The target is the [ribosomal protein bS18]-alanine N-acetyltransferase from Legionellaceae: MRPKIRPMQQNDIDRVYEIEVMSHRAPWSRDILSDCVLVGYDCRVIESKKRIEGYVICRYSFNVCHILNLCVAVSAQRKGYGRSLLRAVLSSLVNTNFDTVILEVRPSNVAALALYEKFGFRKDAIKEAYYQDENGYEDAILLKKLISKKQT

The starting design is a 91-residue minibinder: DDDVRLRGSATVDANGYHLDLDVSFPPRDGNREASVTIRDRDDDDDTVVVTTPVRYDRDKNTVRFLLFADPFLKLYVRLDADGRVDVIPLQ

Here is the predicted structure of the unmutated complex.
Amino acid sequence: MRPKIRPMQQNDIDRVYEIEVMSHRAPWSRDILSDCVLVGYDCRVIESKKRIEGYVICRYSFNVCHILNLCVAVSAQRKGYGRSLLRAVLSSLVNTNFDTVILEVRPSNVAALALYEKFGFRKDAIKEAYYQDENGYEDAILLKKLISKKQT
Amino acid sequence: DDDVRLRGSATVDANGYHLDLDVSFPPRDGNREASVTIRDRDDDDDTVVVTTPVRYDRDKNTVRFLLFADPFLKLYVRLDADGRVDVIPLQ
């Protein structure tokens, strides 16, 4: 059965938060996730067999789409869900005024780096000591992708 | 009660930033947005003013919001009735 991507809703937040806590070293709180939906950020979930297995949260400003959070449940990894979520976001930007997509990633997140590079993201900047958790600090890599506009 | 005026200040040392924030809600002309002055303590010339939509709790007279000022500056902010500002850096 093919997974479904749809808008995130408030009644999804418990499951999204469960994924967030199990997947991130410094997880967002339930209130942060809920407020992203309430204030109108582009928040989407991917479902398989009526179970949410991943999500993406984007903020739009001027011509830029900022992917703030892209996450797949540990038990559901390596099934292409992260790729599906990323593709859905990027596809929705074609023929819009948005021409730039940015995101941050840990250098240690080799799987995410490989995924983003396949989609044409390139390193744009580094912020030293950006990520902090109980294990210390890690730099953030800003990745940037340009979206080509159709001319016809 | 729609004309709520809250103010507060906080210091942030997170995400590689060293900042002073001044927060006000509502702005002078009564929009449903917080106004935030961001001063970089490492660069006296780097002052930015950002406005952002808020989640307002009328019963407690508090606001909370997400604050973005450049690709790496991502904060979650709460301003309460006592003028206390709580800041959580987002990663």

The site includes a helical stretch of the target carrying I32, D35, C36, L38 and V39, flanked by the loop residues W28 and Y41. Target strands contribute R59, H66, L68, I102, E104, K127, Y130 and L142, among others. All structures and binding effects described here are computed, not measured. Each trial makes substitutions in the incumbent, the best binder so far, and is judged against it.

Is G16S favourable or unfavourable for binding? Neither; it is predicted to be neutral. This loop glycine only brushes target residues 127 to 129, and serine makes no lasting contact, so little seems to be at stake. The starting design stays.

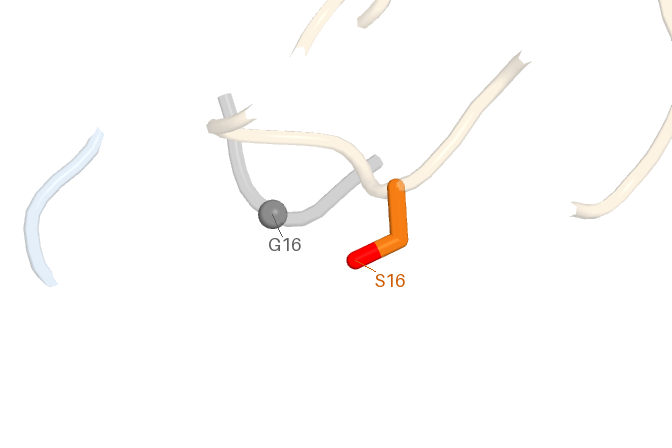
G16S, with the old binder laid onto the new pose and no target residue near enough to draw; close-ups show old side chains in gray, new ones in orange and target residues in blue. Each close-up shows one of several predicted models, with close polar atoms joined by dashes; the text follows the consensus of the predictions, so the two can differ.

If L66F were adopted, would it be worth keeping? Yes, predicted binding improves. On strand 6, leucine rests against target C36 and Y41. Phenylalanine retains these and also reaches target I32, D35 and V39, suggesting that its broad, nonpolar ring fills the space beside the helix more completely. L66F enters the incumbent.

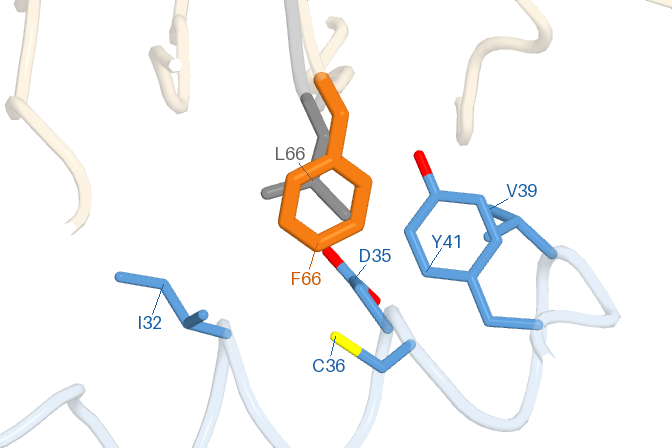
L66F among target I32, D35, C36, V39 and Y41.

Does R64N+F66L+F72Y+K74L damage binding? It does; modelled binding suffers. Asparagine at 64 loses the salt bridge to target D35, and leucine at 66 gives up target I32 and V39. In the loop at 72, tyrosine keeps target L142, gains I102 and a backbone hydrogen bond to Y130, but leaves E104 and K127. Leucine at 74 trades a salt bridge to target E104 for packing against W28 and L68. Undoing L66F probably contributes, though the individual costs cannot be separated. The set is dropped.

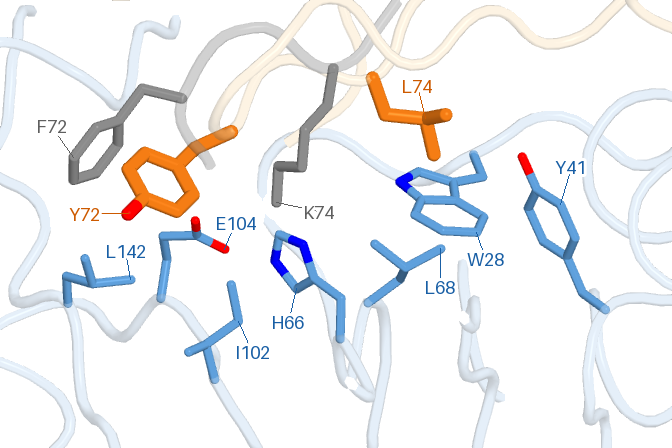
F72Y and K74L with target W28, Y41, H66, L68, I102, E104 and L142.

Does the L90I variant lose or gain affinity? Neither, by prediction. Near the binder's C-terminus, isoleucine keeps leucine's contact with target W28 and the backbone hydrogen bond to target Y130, while letting go of target I32. Either greasy side chain appears adequate, and the incumbent keeps leucine.

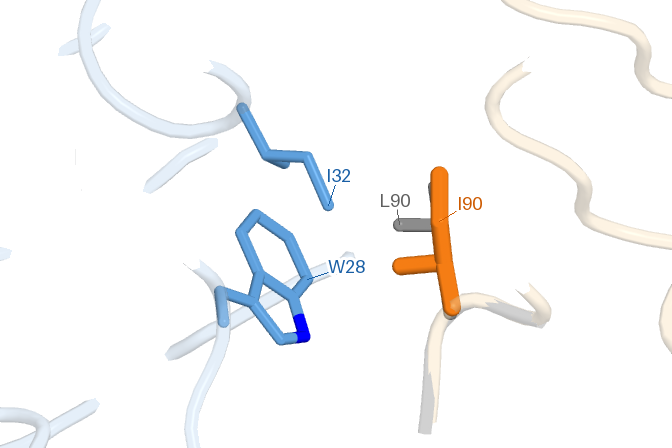
L90I beside target W28 and I32.

Does F66Q reduce binding? Yes, the predicted reduction is large. Of the target residues around the phenylalanine ring, glutamine holds only Y41. A flexible, polar amide is probably a poor replacement on the largely nonpolar surface of target I32, C36 and V39. F66 stays.

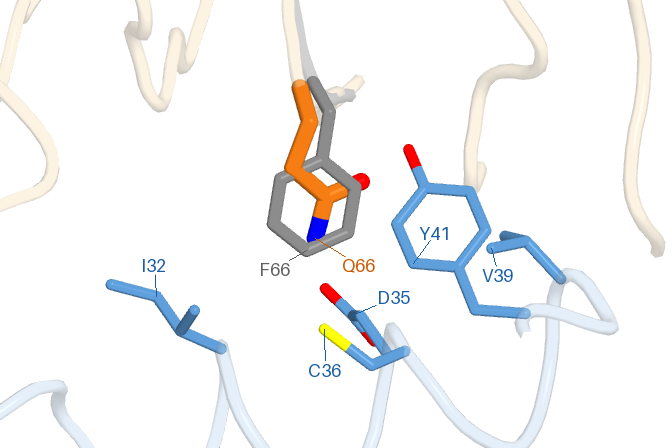
F66Q with target I32, D35, C36, V39 and Y41.

Is Q91E favourable or unfavourable? It looks neutral in the predictions. The terminal residue still lies against target A26 and Y131, but exchanges a hydrogen bond to the target Q132 backbone for a salt bridge with target R106. Binder L90 also loses its backbone hydrogen bond to target Y130. These changes may cancel, and Q91 is retained.

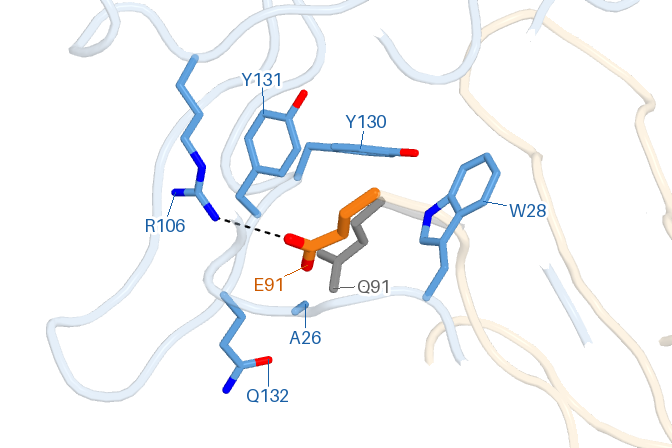
Q91E with target A26, W28, R106, Y130, Y131 and Q132.

Would Y76I be worth keeping? No, computed binding declines sharply. Tyrosine on strand 7 packs against target I32 and D35 and hydrogen-bonds to D35. The shorter isoleucine, with no hydroxyl, touches only I32, and binder R64 stops packing against D35 as well. Tyrosine seems suited to this spot because it serves both a greasy residue and its charged neighbour.

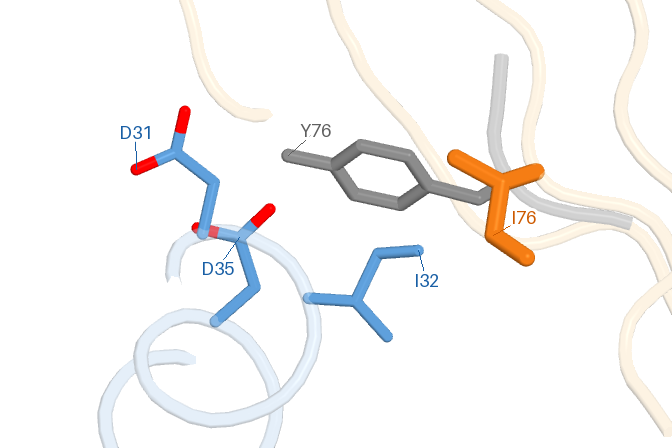
Y76I near target D31, I32 and D35.

Does F72W damage binding? It doesn't; predicted binding is stable. Tryptophan preserves this loop position's contacts with target E104, K127, Y130 and L142 and extends to A125, I126 and A140, while binder P71 slips off target I102. There is apparently room for a larger ring, but wider contact brings no clear benefit. F72 remains.

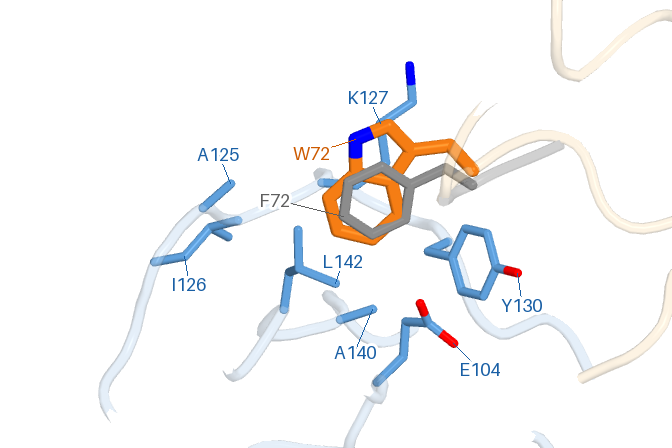
F72W among target E104, A125, I126, K127, Y130, A140 and L142.

Does I88M lose or gain affinity? The prediction shows neither. Isoleucine on strand 8 only grazes target I32, and methionine finds no stable partner. Binder Q91 gains a hydrogen bond to the target Y130 backbone, but that is not enough to displace the incumbent.

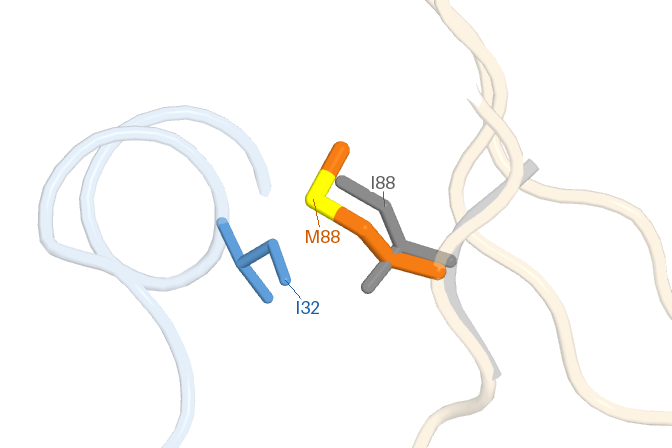
I88M near target I32.

Does F66W reduce binding? Yes, and by a wide margin in the model. Tryptophan keeps target I32, C36 and Y41 and reaches W28 and L68, but leaves D35 and V39. Binder R64, F68 and P71 lose packing against target D35, Y41 and I102, respectively. The bulkier ring probably unsettles its neighbours, so this position seems to need a particular fit: more than leucine, less than tryptophan. F66 is kept.

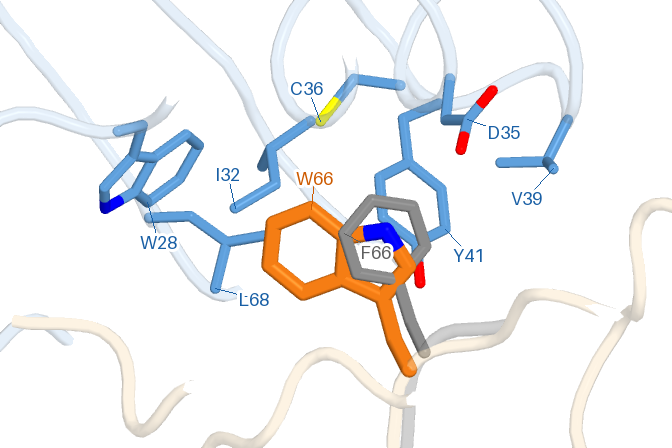
F66W with target W28, I32, D35, C36, V39, Y41 and L68.

Is T47V+V48T+R55F+F68P favourable or unfavourable? It is predicted to be strongly unfavourable. Positions 47 and 48 on strand 4 have no sustained target contact before or after. Phenylalanine at 55 keeps target L38 but loses V39. At 68, a ring that lay against target Y41, R59 and L68 becomes a proline that scarcely reaches R59, and binder P71 and F72 lose contacts too. Proline also disrupts backbone hydrogen bonding in strands, making F68P the likeliest cause, though it is not tested alone. None of these is kept.

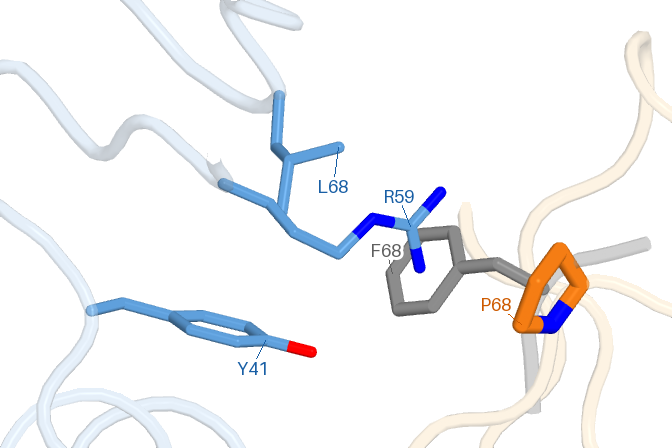
F68P with target Y41, R59 and L68.

Would R64W+F66Y+P71V+R78M be worth adopting? No, predicted binding falls steeply. The variant cannot be placed on the target with confidence, so its contacts cannot explain the result. The substitutions remove the charge that pairs with target D35, add a hydroxyl to the closely fitted ring at 66, and replace the proline against target I102 and L142. Binder R78, on strand 7, has no regular target partner to lose. Blame cannot be assigned, and the incumbent stands.

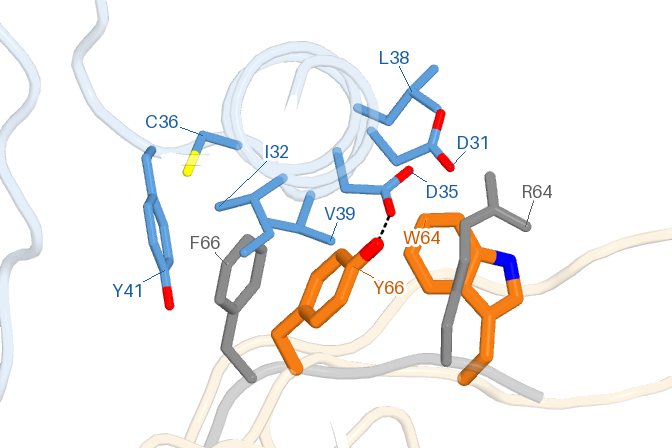
F66Y and R64W with target D31, I32, D35, C36, L38, V39 and Y41.

Does I88N damage binding? It doesn't; computed binding holds steady. Asparagine, like isoleucine, just skims target I32. With both methionine and a polar amide tolerated, position 88 appears peripheral. I88 stays.

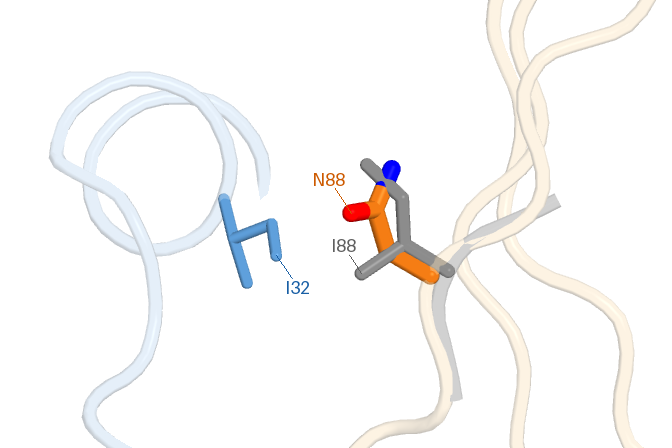
I88N near target I32.

Does R64K lose or gain affinity? Neither is expected. Arginine on strand 6 lies against target D35 and forms a salt bridge with it, whereas lysine pairs with target D31. A positive charge can apparently use either aspartate. The incumbent keeps R64.

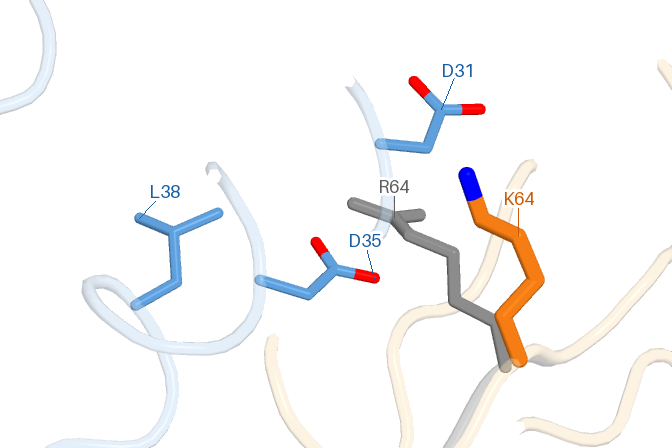
R64K with target D31, D35 and L38.

Does R55Y reduce binding? No, it increases predicted binding. On strand 5, arginine touches target L38 and V39, while tyrosine touches only L38. However, binder P53 now meets target V39, and binder N31 hydrogen-bonds to the L38 backbone. Elsewhere, binder F68, P71 and K74 lose packing against target Y41, I102 and H66, respectively. An uncharged ring may suit this greasy end of the helix, although such mixed contact changes do not fully explain the gain. R55Y joins L66F in the incumbent.

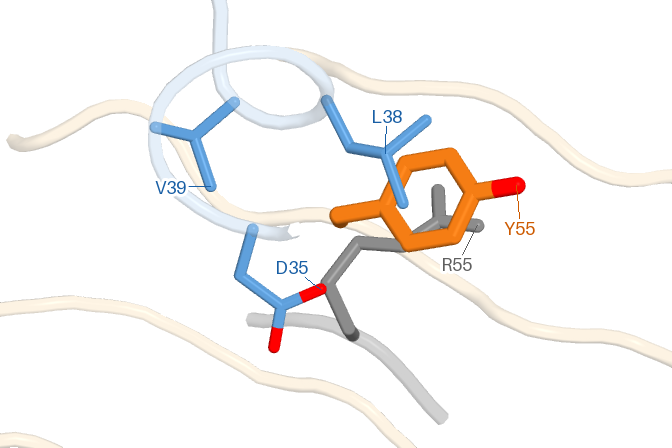
R55Y beside target D35, L38 and V39.

Is N31E favourable or unfavourable? Neither, according to the model. This binder loop residue loses its hydrogen bond to the target L38 backbone and its contact with V39, while binder Y55 picks up V39. The hydrogen bond therefore seems dispensable and is unlikely to account for the benefit of R55Y. N31 is retained.

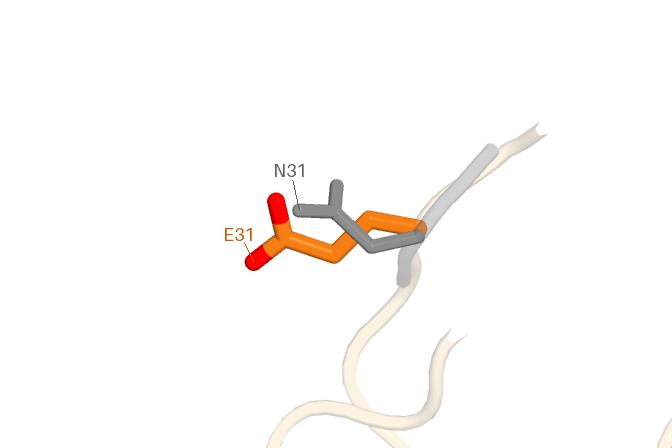
N31E, with the old binder laid onto the new pose and no target residue close enough to draw.

If R5T+V54A+D70S+L90I were adopted, would the set be worth keeping? Yes, modelled binding improves. Positions 5 and 70 make no persistent target contact in either form, and 54 stays at the fringe of target V39. Isoleucine at 90 keeps target I32 but loses the backbone hydrogen bond to Y130. Elsewhere, binder N15 gains a backbone hydrogen bond to target K127, K74 gains a hydrogen bond to target Y130, and F68 regains target Y41, while binder N31 releases target L38. The benefit may be indirect, and no single substitution can be credited; L90I alone looked neutral on an earlier incumbent. All four are carried forward.

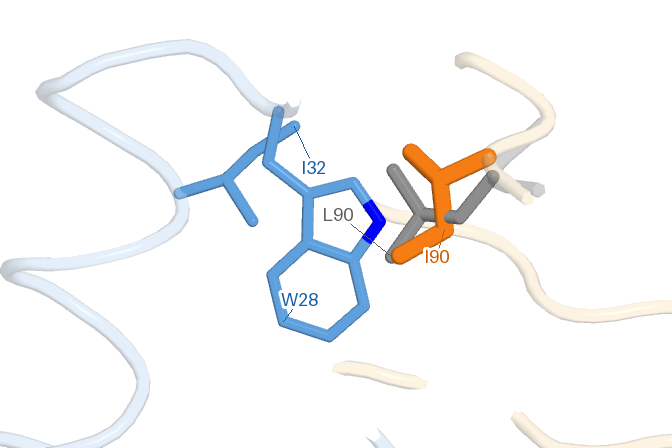
L90I with target W28 and I32.

The best design overall is thus R5T+V54A+R55Y+L66F+D70S+L90I. It has a confidently modelled interface and is predicted to bind far better than the start.

Its sequence is: DDDVTLRGSATVDANGYHLDLDVSFPPRDGNREASVTIRDRDDDDDTVVVTTPAYYDRDKNTVRFFLFASPFLKLYVRLDADGRVDVIPIQ

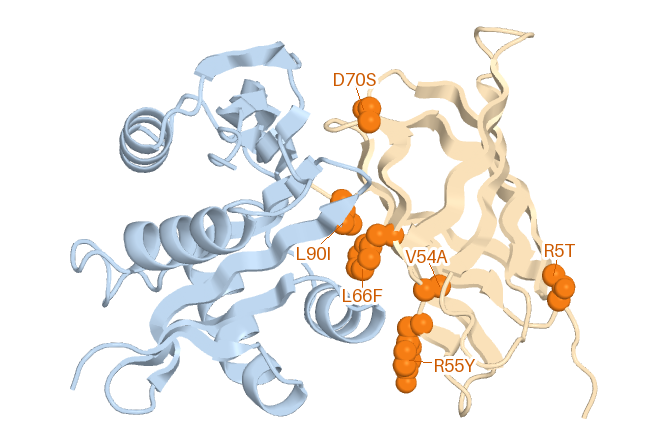
The whole final complex, with the target in pale blue, the binder in pale orange and side chains that differ from the start as orange spheres.

Against this target, the predictions favour well-fitted aromatic side chains around the helix. Binder position 66 does best with phenylalanine, spanning target I32, D35, C36, V39 and Y41. Position 76 favours tyrosine, which covers target I32 and hydrogen-bonds to D35, and position 55 prefers tyrosine to arginine beside target L38. Across the target's strands, binder F68 covers R59 and L68, P71 meets L142, and either phenylalanine or tryptophan serves at 72, near K127 and Y130.

The favoured designs also keep positive charges facing target acids: arginine or lysine at 64 for D35 or D31, and lysine at 74 for E104, although removing either charge is only tested alongside other changes. Binder positions 16, 31, 88, 90 and 91 tolerate the replacements tried. The predictions argue against glutamine or tryptophan at 66, isoleucine at 76 and, less certainly, proline at 68. Extra contact appears useful only when the surrounding side chains can keep their fit.